The surface that this nanobody covers on the RNA-binding protein KhpA, from an unclassified member of the Elusimicrobiota, is largely helical. Nonpolar side chains make up much of it, and a loop and several basic residues lie along one edge. Structures and binding outcomes alike come from computation here, and none has been measured.

The target sequence, which may represent a single domain of the protein, is: MKELVEYIVKSLVDNSKEVNISIDDSEIGKVIKIKVDDSDKGRIIGKQGKIIKAIRQVVAAAATKKNEKYRVEVLE

The starting nanobody is: QVQLQESGGGLVQAGGSLRLSCVASGRTDGLNVMVWFRQAPGKERKFVAAIVGGRTYYAESVKGRFTISRDNAKNTVHLQMNSLKPEDTAVYYCHSLDSITSDAYWGKGTQVTVSS

Predicted structure:
Amino acid sequence: MKELVEYIVKSLVDNSKEVNISIDDSEIGKVIKIKVDDSDKGRIIGKQGKIIKAIRQVVAAAATKKNEKYRVEVLE
Amino acid sequence: QVQLQESGGGLVQAGGSLRLSCVASGRTDGLNVMVWFRQAPGKERKFVAAIVGGRTYYAESVKGRFTISRDNAKNTVHLQMNSLKPEDTAVYYCHSLDSITSDAYWGKGTQVTVSS
């Protein structure tokens, strides 16, 4: 999961070296935290949120546990 | 604007093979991420495979049976599907993320039906 998200995000941004992906556990599931350079945040959100929505769809579809929810956050 | 068109679907017996193609047309120079999804009737769309900068990723249910590949000269992504099972029956969708325009595109889908 982490590696897939990392390569997708790196392919979408200008500053790939600033990309950091972490996965934290919470009581209700896992949280994927995306850190990118501030100048790249718009690229990860995309027009009308289309990129972040697509990333969330990939993550949700790639989850292997039936009831495990992944949330995706773009860090400030 | 980018348009994605899938082809190669059809009816096949279990154990058989199909090769899906997704042709991208229009302004295609920013299409860094190409993904195959599938959706069985009444189910959520599921990830099948992705090709990102020459790296490939597969869902566990298809690993070893399916191969994603990319022909950059023809702006085409392929999904070679071997050892097909009835559980592989779905509409297969091509999806792409554009790194230049920050937009995303879906194809219309191609039906794959695997009979036992």

Residues are numbered sequentially along each chain, without an antibody numbering scheme. In the starting model, the binder's CDR1 and CDR2 lie along the target's N-terminal helix, around L4, Y7, I8 and S11. Framework residues F37 and F47 cover the target's V58, A61 and A62. CDR3 runs from the target's L12, I51 and A54 to the basic edge formed by R43, K47 and K50. Each trial mutates the current lead, initially the starting nanobody, and is judged against it.

The first trial makes the mutation N32->Y in CDR1, where the asparagine forms a hydrogen bond with the backbone of the target's S11. When it is introduced, predicted binding is greatly weakened. The variant cannot be placed on the target with confidence, so its contacts are unknown. A plausible explanation is that the bulky ring does not fit where a small amide approaches the target's main chain.

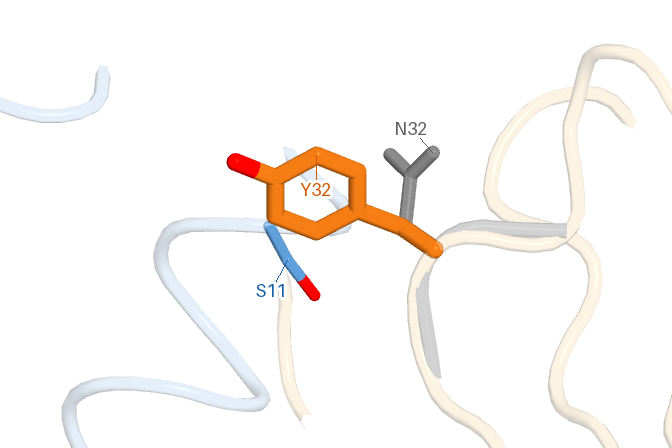
N32->Y is shown near the target's S11, with the variant laid onto the earlier design's pose, the old side chain in gray, the new one in orange and target residues in blue. Dashes in these pictures mark polar contacts in a single prediction; the discussion ignores those that don't recur across predictions.

The second trial, A104->W, replaces a CDR3 alanine that only grazes the target's K50 and A54. The model reports severely impaired binding and offers no reliable arrangement of the complex. Light contact need not imply spare room, and the indole may be too large to sit between CDR3 and the target helix.

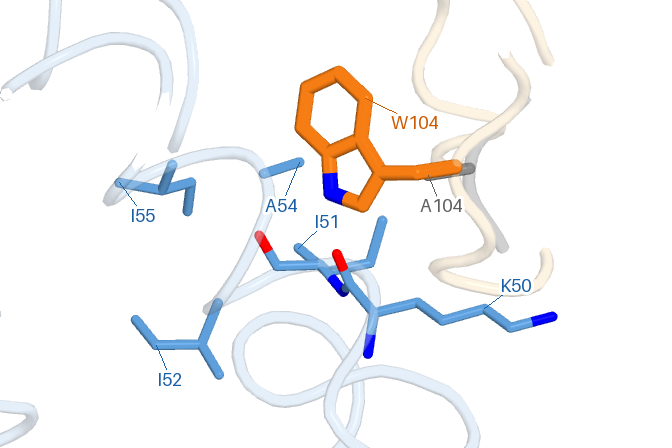
A104->W is shown with the variant laid onto the earlier design's pose, beside the target's K50, I51, A54 and I55.

The third trial makes the same substitution in CDR2, A50->W, at a residue in marginal contact with the target's L4. Once it is introduced, the predicted interaction weakens. The binding geometry is again uncertain. Although the nearby target surface is nonpolar, tryptophan probably crowds a space already bordered by other binder side chains.

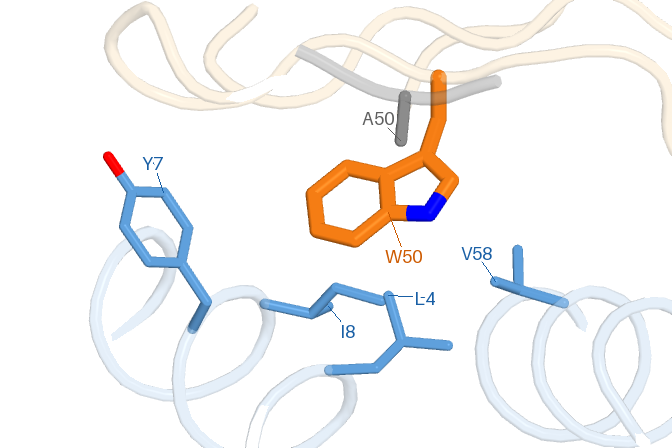
A50->W is shown with the target's L4, Y7, I8 and V58.

The fourth trial combines V52->F and Y57->K in CDR2. The valine rests against the target's Y7 and I8, and the tyrosine against its L4 and Y7. For this pair the computed verdict is unfavorable, and no dependable pose emerges. Phenylalanine may overfill the valine's place, or lysine may bring a charge onto a mostly nonpolar patch, but the two effects cannot be separated.

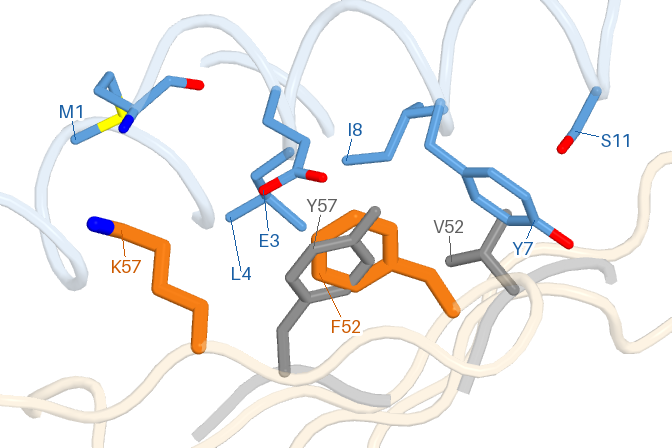
V52->F and Y57->K are shown with target residues including L4, Y7 and I8.

In the fifth trial, T101->E alters a CDR3 threonine that lightly brushes the target's K47. According to the prediction, this variant binds better than the current lead. The glutamate forms a salt bridge with that lysine. Its length and negative charge seem well suited to the basic edge of the site, where the short, neutral threonine made little contact. T101->E is carried forward.

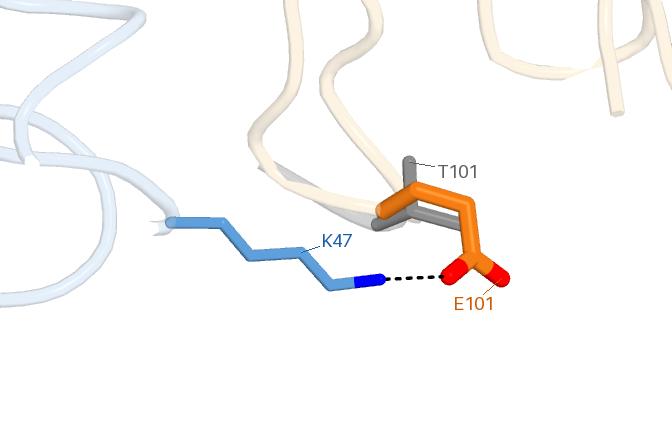
T101->E is shown with the target's K47.

The sixth trial pairs L97->H with S102->T, both in CDR3. The leucine nestles among the target's L12, I51 and A54, while the serine shares a main-chain hydrogen bond with the target's K47. When both are introduced, modelled binding is much weaker, and the position of the binder becomes uncertain. A polar imidazole would be a poor match for the leucine's hydrophobic surroundings, although the branched threonine could also disturb the loop.

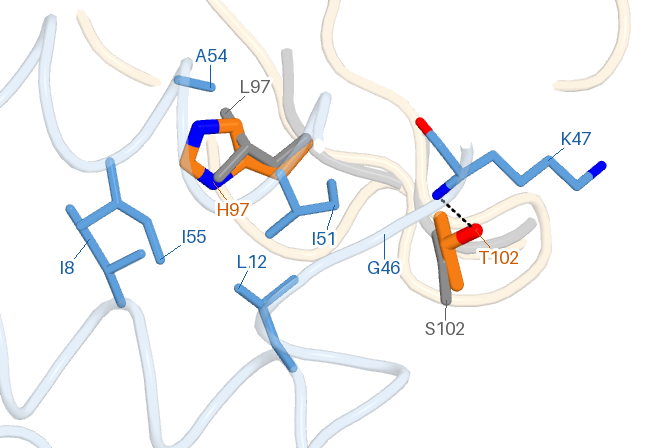
L97->H and S102->T are shown with target residues including L12, G46, K47, I51 and A54.

The seventh trial, D98->S, removes a CDR3 carboxylate that has only slight contact with the target's I51. The model indicates essentially unaltered binding. The serine skims the target's L12 and I51, and the salt bridge between binder E101 and target K47 is no longer seen. Position 98 appears to contribute little directly, and the contacts do not explain why losing the bridge carries no evident cost. The aspartate is retained.

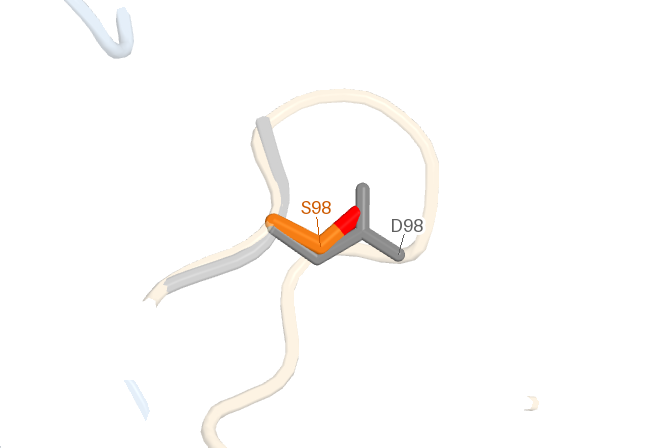
D98->S is shown, with no target residue near enough to be drawn.

The eighth trial makes L97->V alone, shortening the side chain that meets the target's L12, I51 and A54. Once it is introduced, the computed interaction weakens sharply. No trustworthy pose is available to inspect. Since valine is also nonpolar, hydrophobicity is evidently not enough, and the position probably requires the reach and shape of leucine.

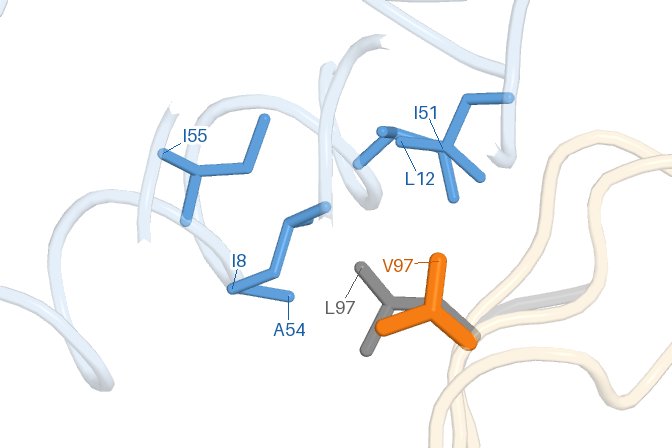
L97->V is shown with the target's I8, L12, I51, A54 and I55.

The ninth trial, S102->L, changes the CDR3 serine whose backbone is hydrogen-bonded to that of the target's K47. Here the predicted verdict is favorable. The leucine preserves that bond and lies against the target's R43 and G46, while binder N32 loses its hydrogen bond to target S11. Even a basic patch offers nonpolar surface, in the methylene groups of arginine and the exposed main chain of glycine, and covering it probably accounts for the gain. S102->L joins T101->E in the current lead.

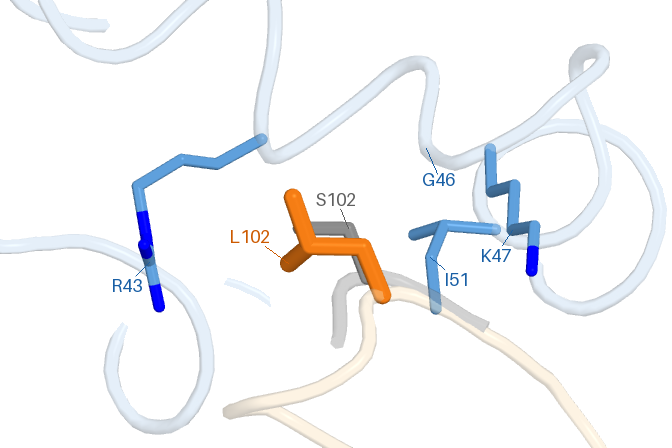
S102->L is shown with the target's R43, G46, K47 and I51.

The tenth trial, I100->V, trims a CDR3 residue that has no persistent contact with the target. The variant is predicted to bind much as the current lead does. Valine makes no lasting contact either, as would be expected for a position outside the interface, and the mutation is not kept.

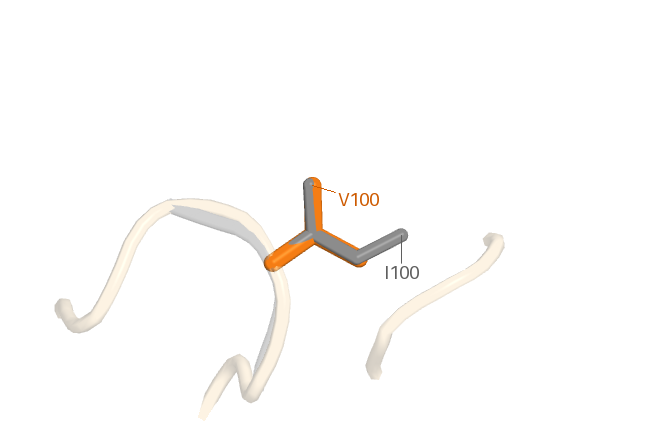
I100->V is shown, with no target residue within drawing range.

The eleventh trial, Y57->I, replaces the CDR2 tyrosine, which in the current lead lies across the target's E3, L4 and Y7. When it is introduced, predicted binding is left essentially unchanged. Isoleucine keeps the contacts with L4 and Y7 but not E3, and the hydrogen bond from binder N32 to target S11 reappears. This suggests that the position mainly supplies nonpolar surface and needs neither the ring nor its hydroxyl. The current lead keeps its tyrosine.

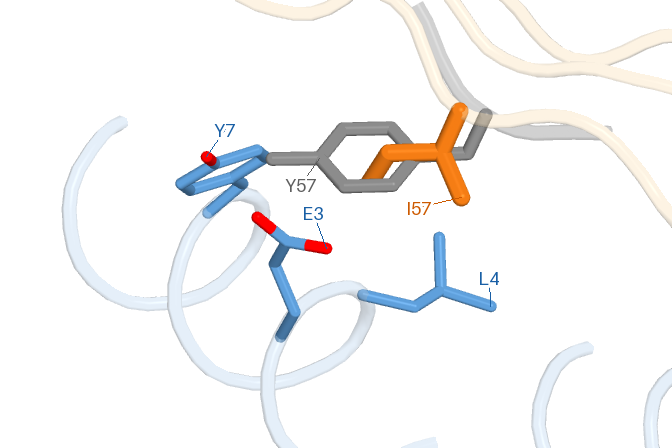
Y57->I is shown with the target's E3, L4 and Y7.

The twelfth trial combines G54->E and Y57->F in CDR2. The glycine has no stable contact with the target, whereas the tyrosine meets its E3, L4 and Y7. For this variant the model reports improved binding. Phenylalanine covers the same target residues, the new glutamate makes no regular contact, and binder R55 gains a salt bridge with target E3. Removing the hydroxyl or replacing the flexible glycine might help to position that arginine, but neither mutation can be credited alone. Both are carried forward.

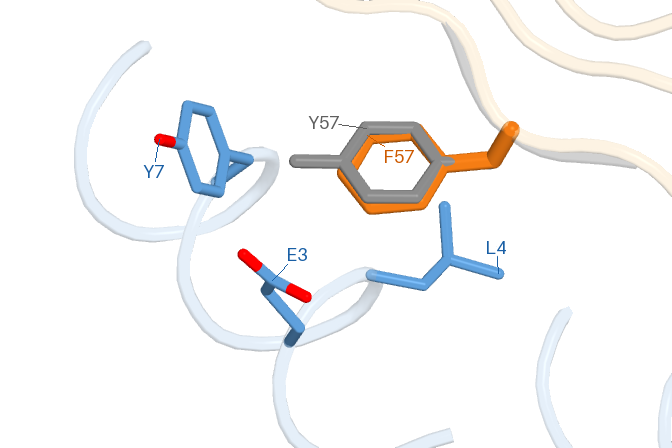
Y57->F is shown with the target's E3, L4 and Y7.

The thirteenth trial, S99->P, concerns a CDR3 serine that touches the target's L12 and forms a hydrogen bond with its R43 through the binder's backbone. Once proline is introduced, the modelled interaction weakens. Both contacts survive, so they do not account for the result. Proline restricts the main chain and lacks an amide hydrogen, which may strain the loop. The serine stays.

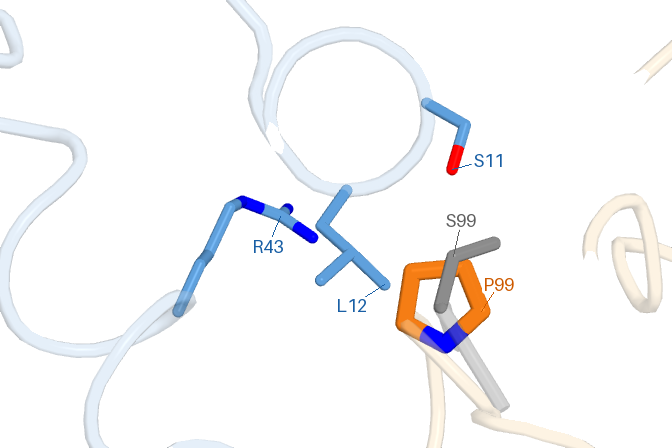
S99->P is shown with the target's S11, L12 and R43.

The fourteenth trial joins the reversion F57->Y to L102->D. The phenylalanine contacts the target's E3, L4 and Y7, and the leucine covers its R43 and G46 while bonding to K47 through the backbone. The computed verdict is strongly unfavorable. Tyrosine retains the ring's contacts. Aspartate keeps the backbone bond and forms a salt bridge with R43, but gives up G46. Elsewhere, binder F37 gains contact with target Q57, and the bridge from binder R55 to target E3 disappears. The new ion pair may fail to repay the lost nonpolar cover and the cost of desolvating a carboxylate, though the reversion may share responsibility.

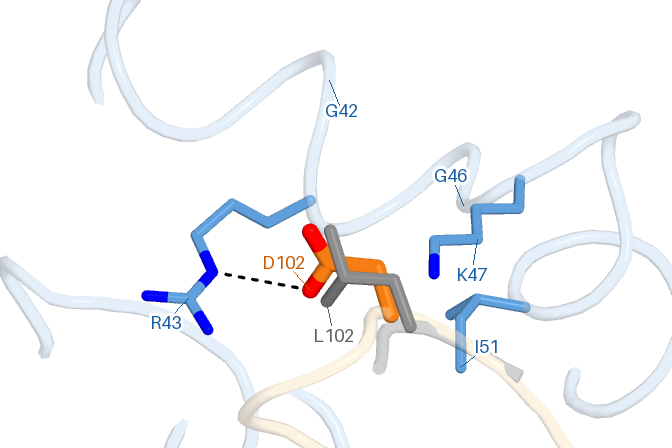
L102->D is shown with target residues including R43, G46, K47 and I51.

The fifteenth trial combines L97->I with L102->D. The first leucine sits among the target's L12, I51 and A54, and the second against its R43 and G46, with the backbone bond to K47. According to the prediction, this variant binds far worse than the current lead. Isoleucine keeps L12 and A54 but loses I51, while aspartate now only grazes R43, G46, K47 and I51, without a salt bridge or backbone bond. CDR3 appears to be less well seated, although the damage cannot be divided between the mutations.

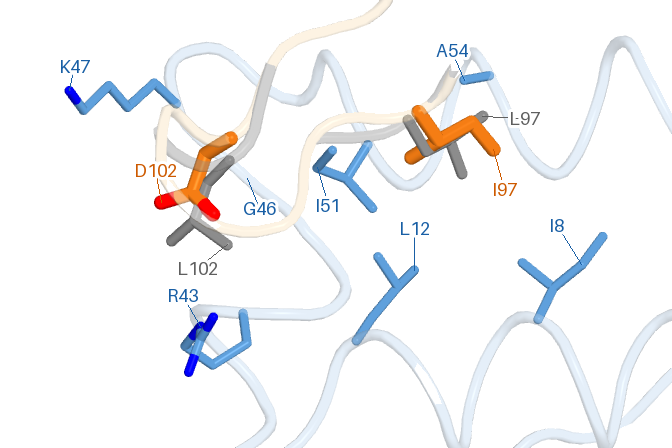
L97->I and L102->D are shown with target residues including L12, R43, G46, K47, I51 and A54.

The sixteenth trial, L97->W, enlarges the residue that contacts the target's L12, I51 and A54. When it is introduced, predicted binding is greatly weakened. Tryptophan keeps L12 and A54 and extends to the target's I8, I55 and V58, but it loses I51, and binder E101 loses its bridge to target K47. The ring probably displaces CDR3 despite touching more of the target. Together with the other variants at this position, it suggests a site closely matched to leucine.

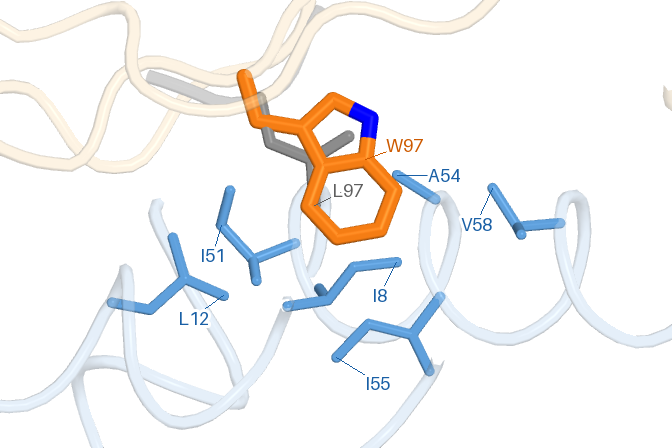
L97->W is shown with the target's I8, L12, I51, A54, I55 and V58.

The best design overall is the lead established in the twelfth trial, carrying G54->E, Y57->F, T101->E and S102->L. It is predicted to bind far better than the starting nanobody, and its interface is modelled with confidence.

Its sequence is: QVQLQESGGGLVQAGGSLRLSCVASGRTDGLNVMVWFRQAPGKERKFVAAIVGERTFYAESVKGRFTISRDNAKNTVHLQMNSLKPEDTAVYYCHSLDSIELDAYWGKGTQVTVSS

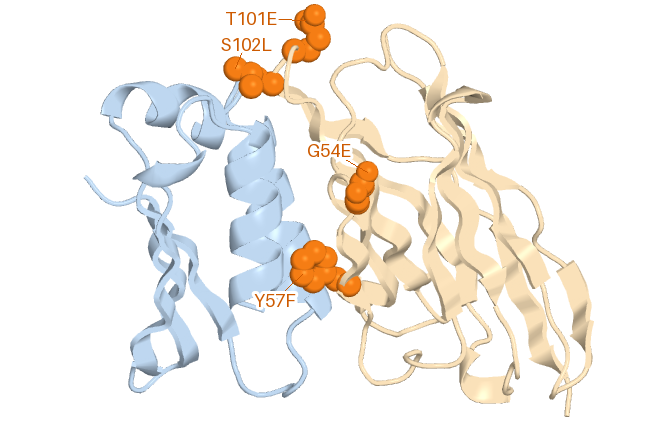
The whole final complex is shown with the target in pale blue, the binder in pale orange and the side chains that differ from the start as orange spheres.

For this target, the predictions favor closely fitted nonpolar side chains over the helices, with complementary charges at the margins. The clearest preference is for leucine at binder position 97, against the target's L12, I51 and A54. Binder V33 and V52 cover the target's I8, and F37 and F47 cover the region of V58, A61 and A62, though none of these is varied alone. Binder position 57 suits a hydrophobic residue over the target's L4 and Y7, with phenylalanine, accompanied by E54, in the best design. At the basic edge, the favored arrangement is glutamate at binder position 101 for target K47 and leucine at 102 over target R43 and G46. Binder D103 pairs with target K50, and at the other margin binder R55 pairs with target E3. Binder positions 98 and 100 tolerate the modest changes tried.

The predictions argue against large aromatic residues at binder positions 32, 50 and 104, proline at 99, and any of the tested replacements for L97. Aspartate at 102, and phenylalanine at 52 with lysine at 57, are also suspect, although they appear only in double mutants. An additional contact or salt bridge seems to help only if the surrounding fit is preserved.